# Designing a nanobody against an HTH crp-type domain-containing protein

Target: MEKSMLLEIVGDSIENRVIDFLIEGVGIDYTKKDIADNSGISRPTLYKIFPKLVKQNIIKTTRTIGRVQLYSINTENEKVKALLKLEEFLIKKSFEEIEIKPRLKI

Starting nanobody (numbered sequentially, not by an antibody scheme): QVQLVQSGGGLVQAGGSLRLSCAASVRTLIFRIMGWYRQAPGKQRELVADISLLGDTNYADSGKGRFTISRDNAKNTVYLQMNRLKPEDTAVYYCHALGRAAHLIEAWGQGTQVTVSS

A model of the two together, with the target as the first chain:
Amino acid sequence: MEKSMLLEIVGDSIENRVIDFLIEGVGIDYTKKDIADNSGISRPTLYKIFPKLVKQNIIKTTRTIGRVQLYSINTENEKVKALLKLEEFLIKKSFEEIEIKPRLKI
Amino acid sequence: QVQLVQSGGGLVQAGGSLRLSCAASVRTLIFRIMGWYRQAPGKQRELVADISLLGDTNYADSGKGRFTISRDNAKNTVYLQMNRLKPEDTAVYYCHALGRAAHLIEAWGQGTQVTVSS
Repeated sequence: MEKSMLLEIVGDSIENRVIDFLIEGVGIDYTKKDIADNSGISRPTLYKIFPKLVKQNIIKTTRTIGRVQLYSINTENEKVKALLKLEEFLIKKSFEEIEIKPRLKI
Repeated sequence: QVQLVQSGGGLVQAGGSLRLSCAASVRTLIFRIMGWYRQAPGKQRELVADISLLGDTNYADSGKGRFTISRDNAKNTVYLQMNRLKPEDTAVYYCHALGRAAHLIEAWGQGTQVTVSS
């Protein structure tokens, strides 16, 4: 399992794994179960850190389906925006470093 | 695996406008950087414009002030509005996208001819 470029820079903590997954899924909302499963952490572990992330407005509520609340990364949060800009820089730098030139075909 | 499907383009007289569109075949991968390159006969492919996930834009000087890039993240689609077209804008226009993963994900569209007659 290979870490993302973002996670390699900011560190592989439990909170950062959750943030990294949600950043990968910008524009998509998830249940807490989905978040725990895809972040590779237990639901009890997620429950310990999740209220802080919501309080900091890093994660926002989106909708409720039945009794299940859904959540997404809050791209209006300035810390989230900073992380997305860092990721953009890393992606652009990686593209430039391998010097893949635009071509007419694949 | 991921395909970028372009639409728009064609023949237009100088001073006219065209809108190019490019949609990704998958919705679960939202590209972090999407943009447009163009290539005229005998010339190297050059950046026209790109746009980040957060909507930050970057324009090449040749189209600055005349071209507007935008994106719809829900549709994983990028647009290029080209106004006040000039004969020197004649080229094949290519959609380009860069995504995140453990390794770089890159995709190109099939190309769309834009021809501007005087």

Every structure and every effect on binding described here comes from computation, not experiment.

## Variant 1

Problem: How does the nanobody fare with Arg100Lys in CDR3?

Solution: It ranks about the same, so the starting design remains the current lead. Lysine gives up packing against target Glu24 but keeps the salt bridges to Asp20 and Glu87, suggesting that either positive side chain suits this acidic patch.

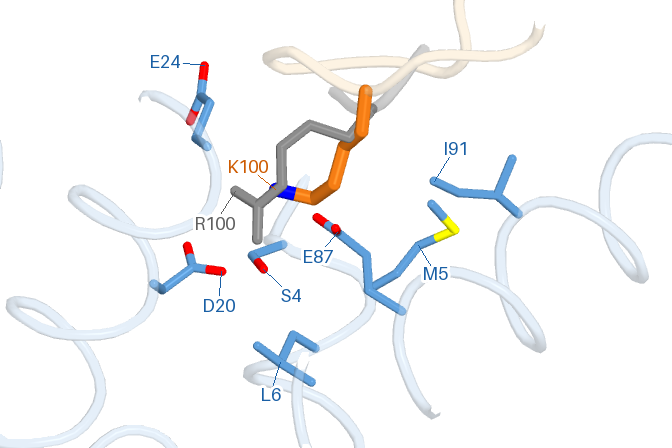
Arg100Lys near target Asp20, Glu24 and Glu87, with the old side chain gray, the new one orange and target residues blue. These views use one predicted model apiece and draw its polar contacts as dashes; a bond that most other predictions lack is treated as absent in the text.

## Variant 2

Problem: What does Ser52Thr in CDR2 do?

Solution: Predicted affinity is essentially unchanged, and serine stays. Threonine's extra methyl group turns a glancing contact with target Glu88 into packing, while binder Leu54 loses touch with target Lys85. The two may cancel.

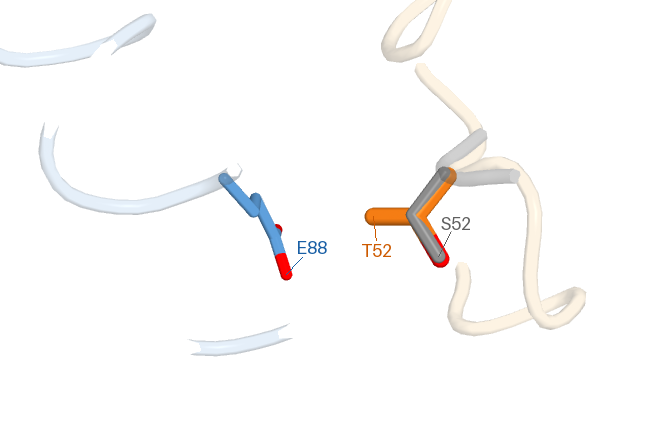
Ser52Thr beside target Glu88.

## Variant 3

Problem: What follows from Ile33Asp in CDR1?

Solution: The variant ranks lower and is dropped. Isoleucine packs against target Glu88, Ile91 and Lys92. Aspartate forms a salt bridge with Lys92 but sits close to the like charge of Glu88, and the binding pose shifts. Lost packing and repulsion probably outweigh the new bridge.

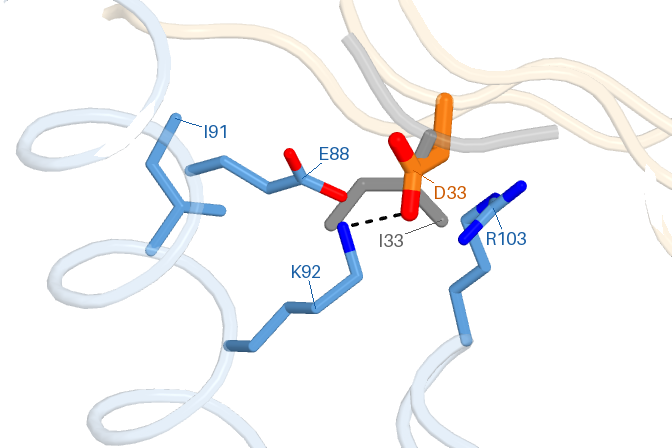
Ile33Asp with target Glu88, Ile91 and Lys92.

## Variant 4

Problem: How does Arg32Lys in CDR1 compare with the current lead?

Solution: It ranks higher and becomes the current lead. Like arginine, lysine forms a salt bridge with target Glu87, packs against Glu87 and Ile91, and hydrogen-bonds to the Ile23 backbone. It trades a hydrogen bond to the target's Glu24 backbone for packing on Val26, while binder Arg100 gains contact with target Met5. The slimmer tip may fit this partly hydrophobic site better.

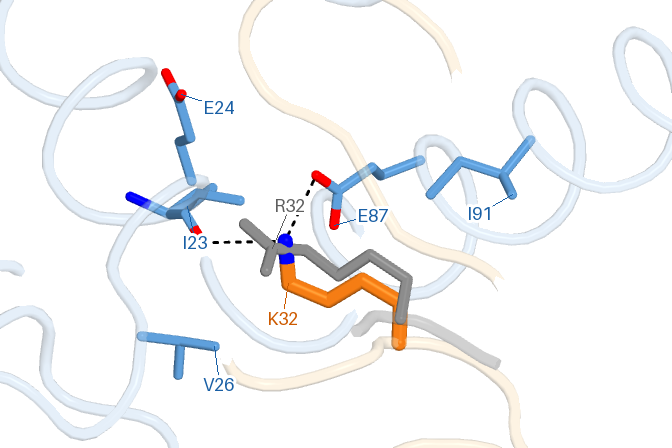
Arg32Lys among target Ile23, Glu24, Val26, Glu87 and Ile91.

## Variant 5

Problem: With Lys32 in place, what is the effect of Arg100His?

Solution: Predicted affinity is far lower, so arginine stays. Histidine packs on target Met5 and Ile91 but loses the salt bridges to Asp20 and Glu87, probably because it is shorter and mostly uncharged. New links from binder Lys32 and Ala101 to target Glu24 do not compensate.

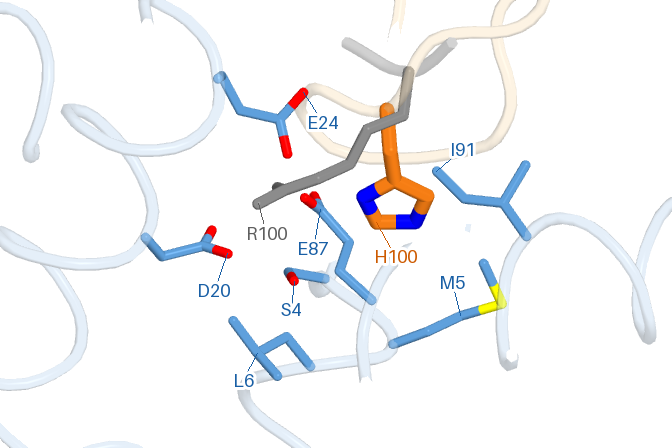
Arg100His near target Met5, Asp20, Glu87 and Ile91.

## Variant 6

Problem: What happens with Glu106Gly in CDR3?

Solution: The predicted effect is negative, and glutamate is kept. Its side chain rests on target Phe95, whereas glycine makes no lasting contact. Binder Leu104 also leaves Phe95, and binder Arg100 loses packing on target Met5 and Glu87, hinting that flexible glycine loosens the loop.

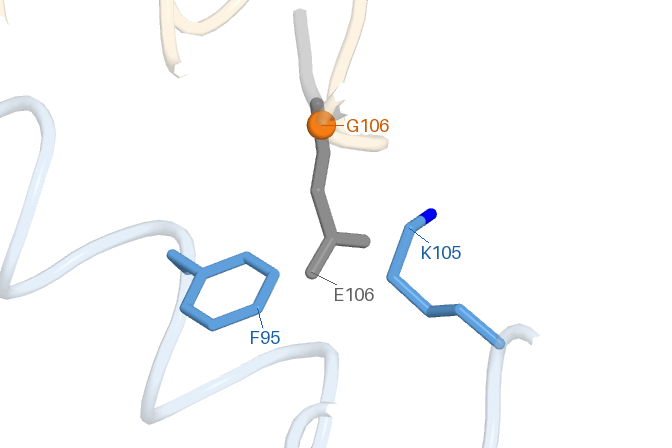
Glu106Gly beside target Phe95.

## Variant 7

Problem: How does Leu53Arg in CDR2 fare?

Solution: It ranks far lower and is discarded. Leucine lies against target Val26 and Leu84; with arginine, the nanobody cannot be placed reliably. A long, charged side chain probably suits this hydrophobic spot poorly, though no dependable structure shows why.

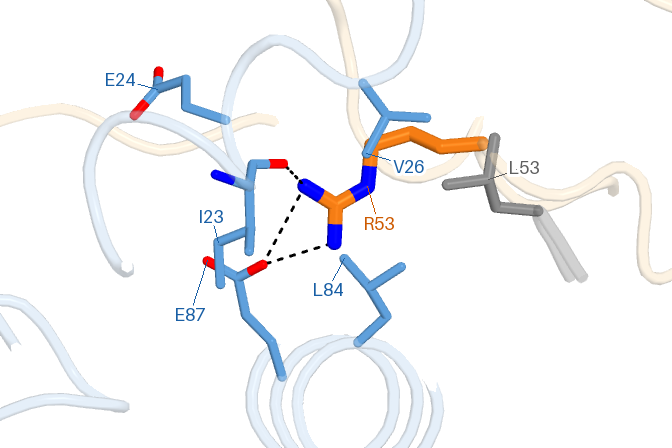
Leu53Arg near target Val26 and Leu84.

## Variant 8

Problem: What does Leu104Phe in CDR3 change?

Solution: The predicted effect is neutral, so leucine remains. Both side chains pack on target Ser94, Phe95 and Ile98, and the ring also reaches Ile91. This largely hydrophobic helix face seems to accept extra bulk here without rewarding it.

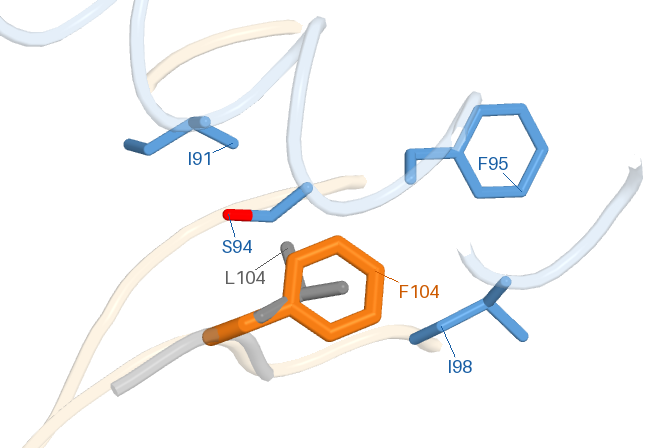
Leu104Phe against target Ile91, Ser94, Phe95 and Ile98.

## Variant 9

Problem: Where does Arg100Leu rank?

Solution: It ranks lower, and the current lead stands. Leucine packs on target Met5, Glu87, Leu90 and Ile91 but cannot form arginine's salt bridges to Asp20 and Glu87. Hydrophobic contact appears to be a poor substitute for positive charge here.

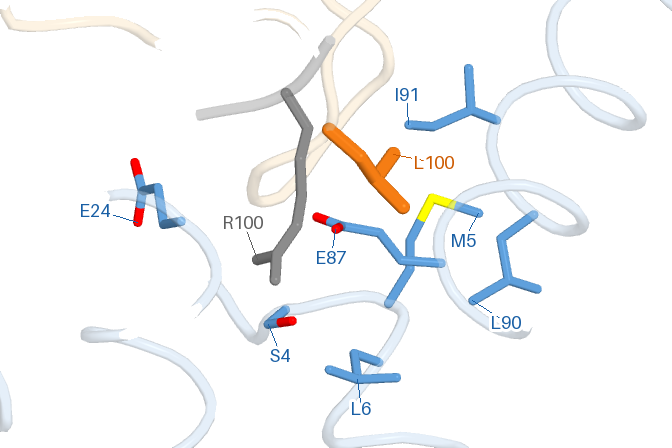
Arg100Leu among target Met5, Glu87, Leu90 and Ile91.

## Variant 10

Problem: What comes of Leu104Asp?

Solution: Predicted affinity is lower, so the replacement is dropped. Leucine's packing on target Ser94, Phe95 and Ile98 gives way to faint contact with target Ile98 and Ile106. Binder Lys32 and Arg100 lose some packing too. A short, charged side chain probably prefers water to this nonpolar surface.

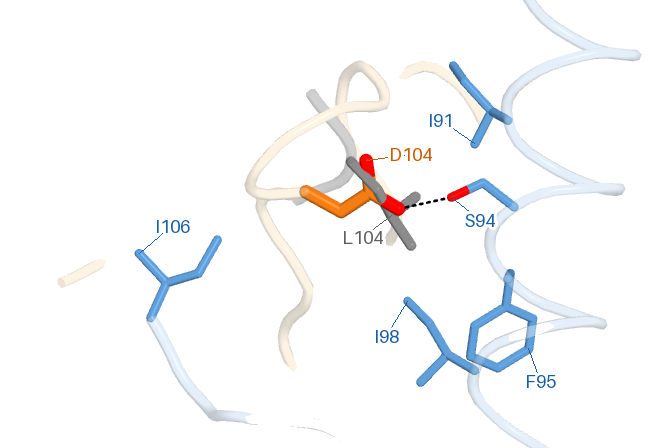
Leu104Asp near target Ser94, Phe95, Ile98 and Ile106.

## Variant 11

Problem: What is the effect of Ala102Gly in CDR3?

Solution: The predicted effect is positive, making this variant the current lead. Alanine only grazes target Ser4, Met5 and Glu24, whereas glycine's backbone hydrogen-bonds to Glu24. Removing the methyl group may let the loop adopt the shape this bond needs, although binder Arg100 loses its packing on target Met5.

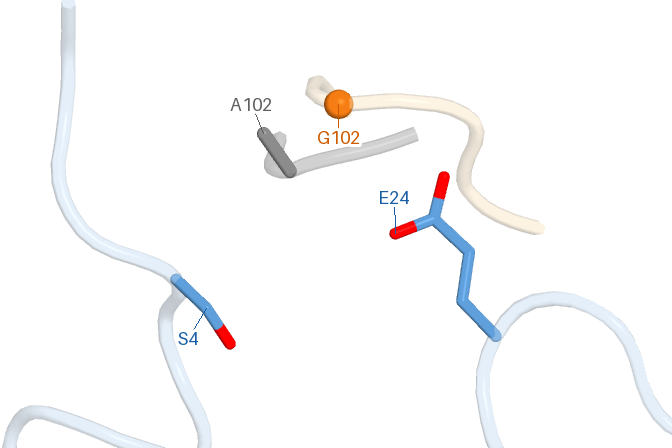
Ala102Gly near target Ser4 and Glu24.

## Variant 12

Problem: With Lys32 and Gly102 in place, how does Leu98Phe in CDR3 fare?

Solution: Predicted affinity is much lower, and leucine stays. Phenylalanine keeps the packing on target Ile91 and Phe95 and adds Lys92, but binder Arg100 loses a hydrogen bond to the target's Asp20 backbone. The rigid ring may fit poorly despite touching more of the helix.

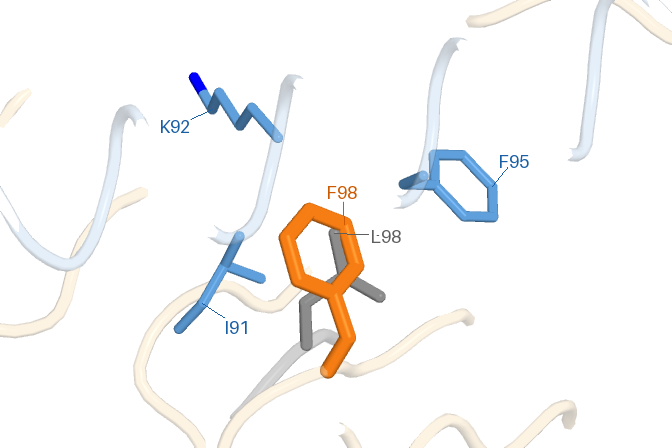
Leu98Phe against target Ile91, Lys92 and Phe95.

## Variant 13

Problem: What about Leu98Tyr?

Solution: The variant ranks lower and is set aside. Tyrosine packs on target Ile91 and Phe95 just as leucine does. A preference for a smaller, aliphatic side chain would fit both aromatic results, but the contacts explain neither this drop nor why phenylalanine's is larger.

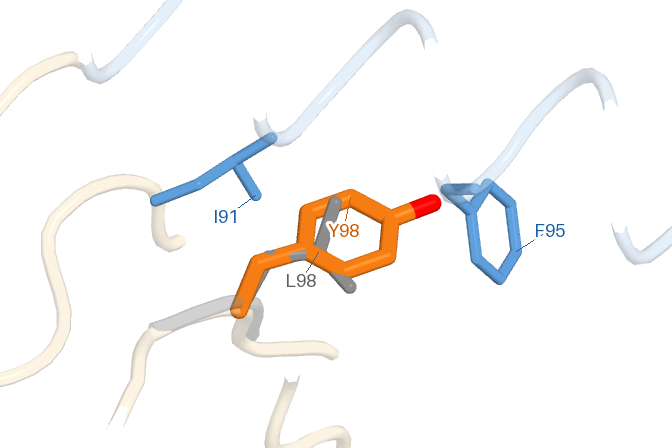
Leu98Tyr against target Ile91 and Phe95.

## Variant 14

Problem: What does Asp50Tyr in CDR2 do?

Solution: It ranks level with the current lead, which is retained. Aspartate's salt bridge to target Lys92 becomes a hydrogen bond and packing against the same lysine, with no evident net gain.

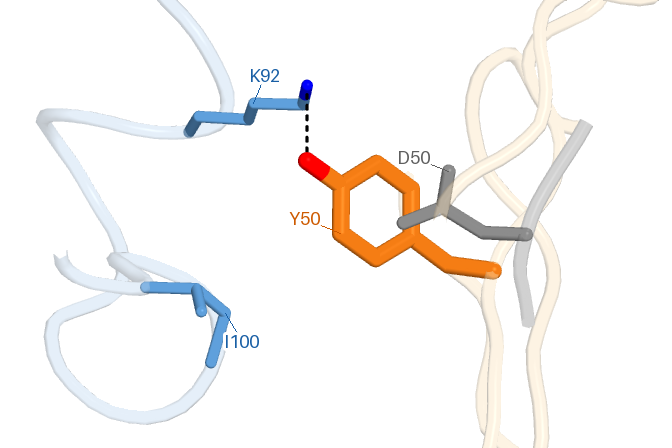
Asp50Tyr near target Lys92 and Ile100.

## Variant 15

Problem: How does Asp50Gly compare?

Solution: Predicted affinity stays about the same, and aspartate is kept. Glycine loses the bridge to target Lys92, and binder His96 comes away from target Phe95. The bridge therefore seems to contribute little, perhaps because water competes for both charges.

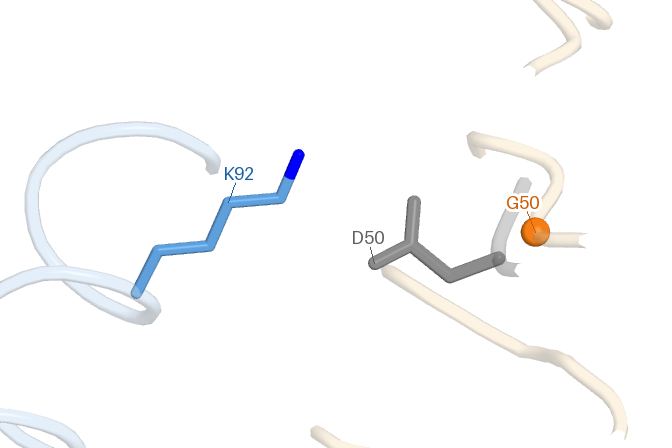
Asp50Gly near target Lys92.

## Variant 16

Problem: What follows from Leu29Ile in CDR1?

Solution: The predicted effect is neutral, leaving the current lead in place. Leucine merely brushes target Ile28, and isoleucine makes no persistent contact, so there is probably little to lose.

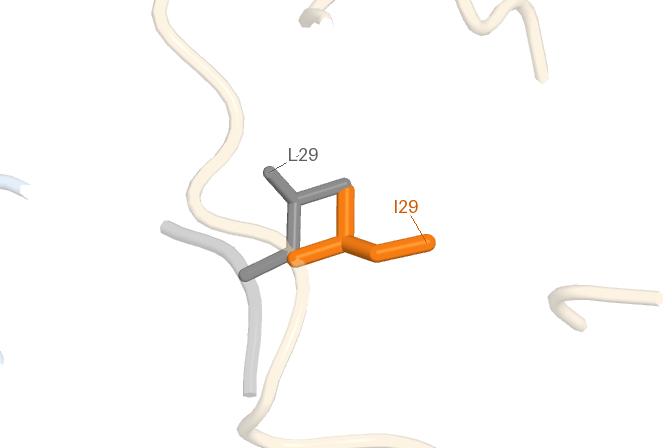
Leu29Ile, with no target residue close enough to be drawn.

## Variant 17

Problem: How does Thr28Glu in CDR1 fare?

Solution: The ranking is essentially unchanged, and threonine stays. Both side chains only skim target Ile28, so the added charge probably remains in water at the rim of the interface.

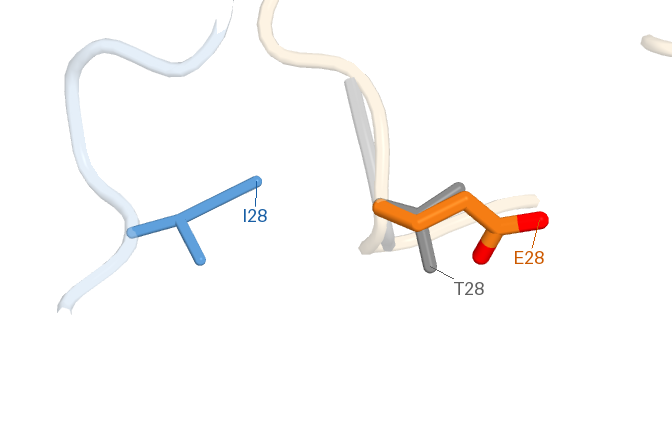
Thr28Glu near target Ile28.

## Variant 18

Problem: What is the effect of Leu104Tyr?

Solution: It ranks about the same and is not carried forward. In the current lead, leucine only lightly touches target Ile91, Ser94, Phe95 and Ile98. Tyrosine packs on target Glu2, Met5, Ile91 and Phe95 and makes backbone-involving hydrogen bonds with Glu2 and Met5. Meanwhile binder Lys32, Ile33 and Leu53 lose packing on target Glu87, Ile91 and Leu84, respectively, which may offset the gains.

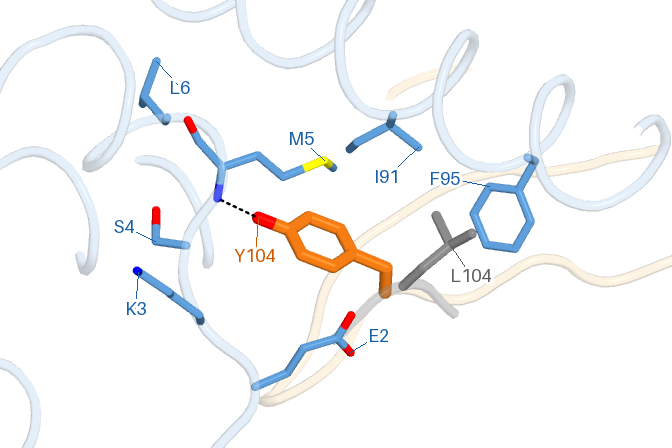
Leu104Tyr near target Glu2, Met5, Ile91 and Phe95.

## Variant 19

Problem: What happens with Arg100Glu?

Solution: Predicted affinity is lower, so arginine is retained. In the current lead it forms salt bridges with target Asp20, Glu24 and Glu87. Glutamate packs on target Ser4, Met5 and Ile91 but brings negative charge close to Asp20 and Glu87, and binder Gly102 loses its bond to target Glu24. A need for positive charge fits every replacement here, though the contacts do not explain why histidine suffers most.

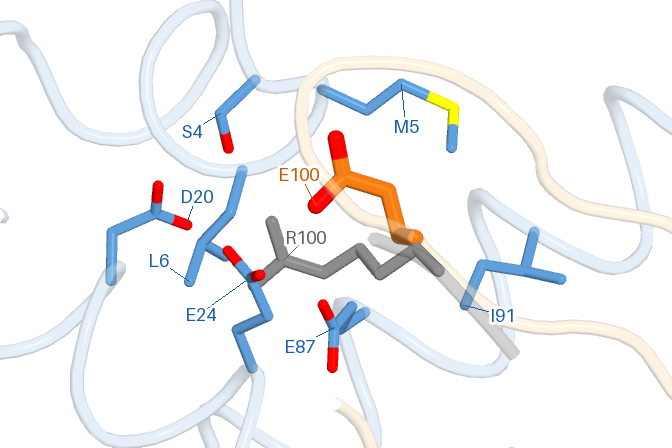
Arg100Glu near target Ser4, Met5, Asp20, Glu24, Glu87 and Ile91.

## The final design

The best design carries Arg32Lys and Ala102Gly. It ranks far higher than the starting nanobody, and its interface is predicted with confidence.

Final sequence: QVQLVQSGGGLVQAGGSLRLSCAASVRTLIFKIMGWYRQAPGKQRELVADISLLGDTNYADSGKGRFTISRDNAKNTVYLQMNRLKPEDTAVYYCHALGRAGHLIEAWGQGTQVTVSS

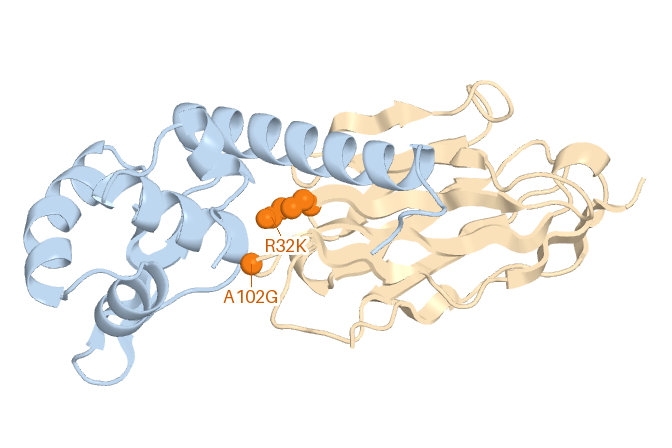
The final complex, with the target pale blue, the nanobody pale orange and the replacements Arg32Lys and Ala102Gly as orange spheres.

## What this target wants from a binder

The predictions favor positive charge facing the acidic patch of target Asp20, Glu24 and Glu87. Binder position 100 does best with arginine or lysine, and position 32 prefers lysine to arginine. Glycine is favored at binder position 102, where the backbone bonds to target Glu24.

They also favor aliphatic side chains on the hydrophobic surfaces: binder Ile33 on target Ile91, binder Leu98 on target Ile91 and Phe95, and binder Leu53 on target Val26 and Leu84. Binder position 104 accepts leucine or an aromatic ring, and binder Glu106 helps cover target Phe95. Binder positions 28, 29, 50 and 52 tolerate the replacements tried.

The predictions argue against aspartate at binder positions 33 and 104, arginine at 53, aromatic rings at 98, glycine at 106, and any loss of positive charge at 100.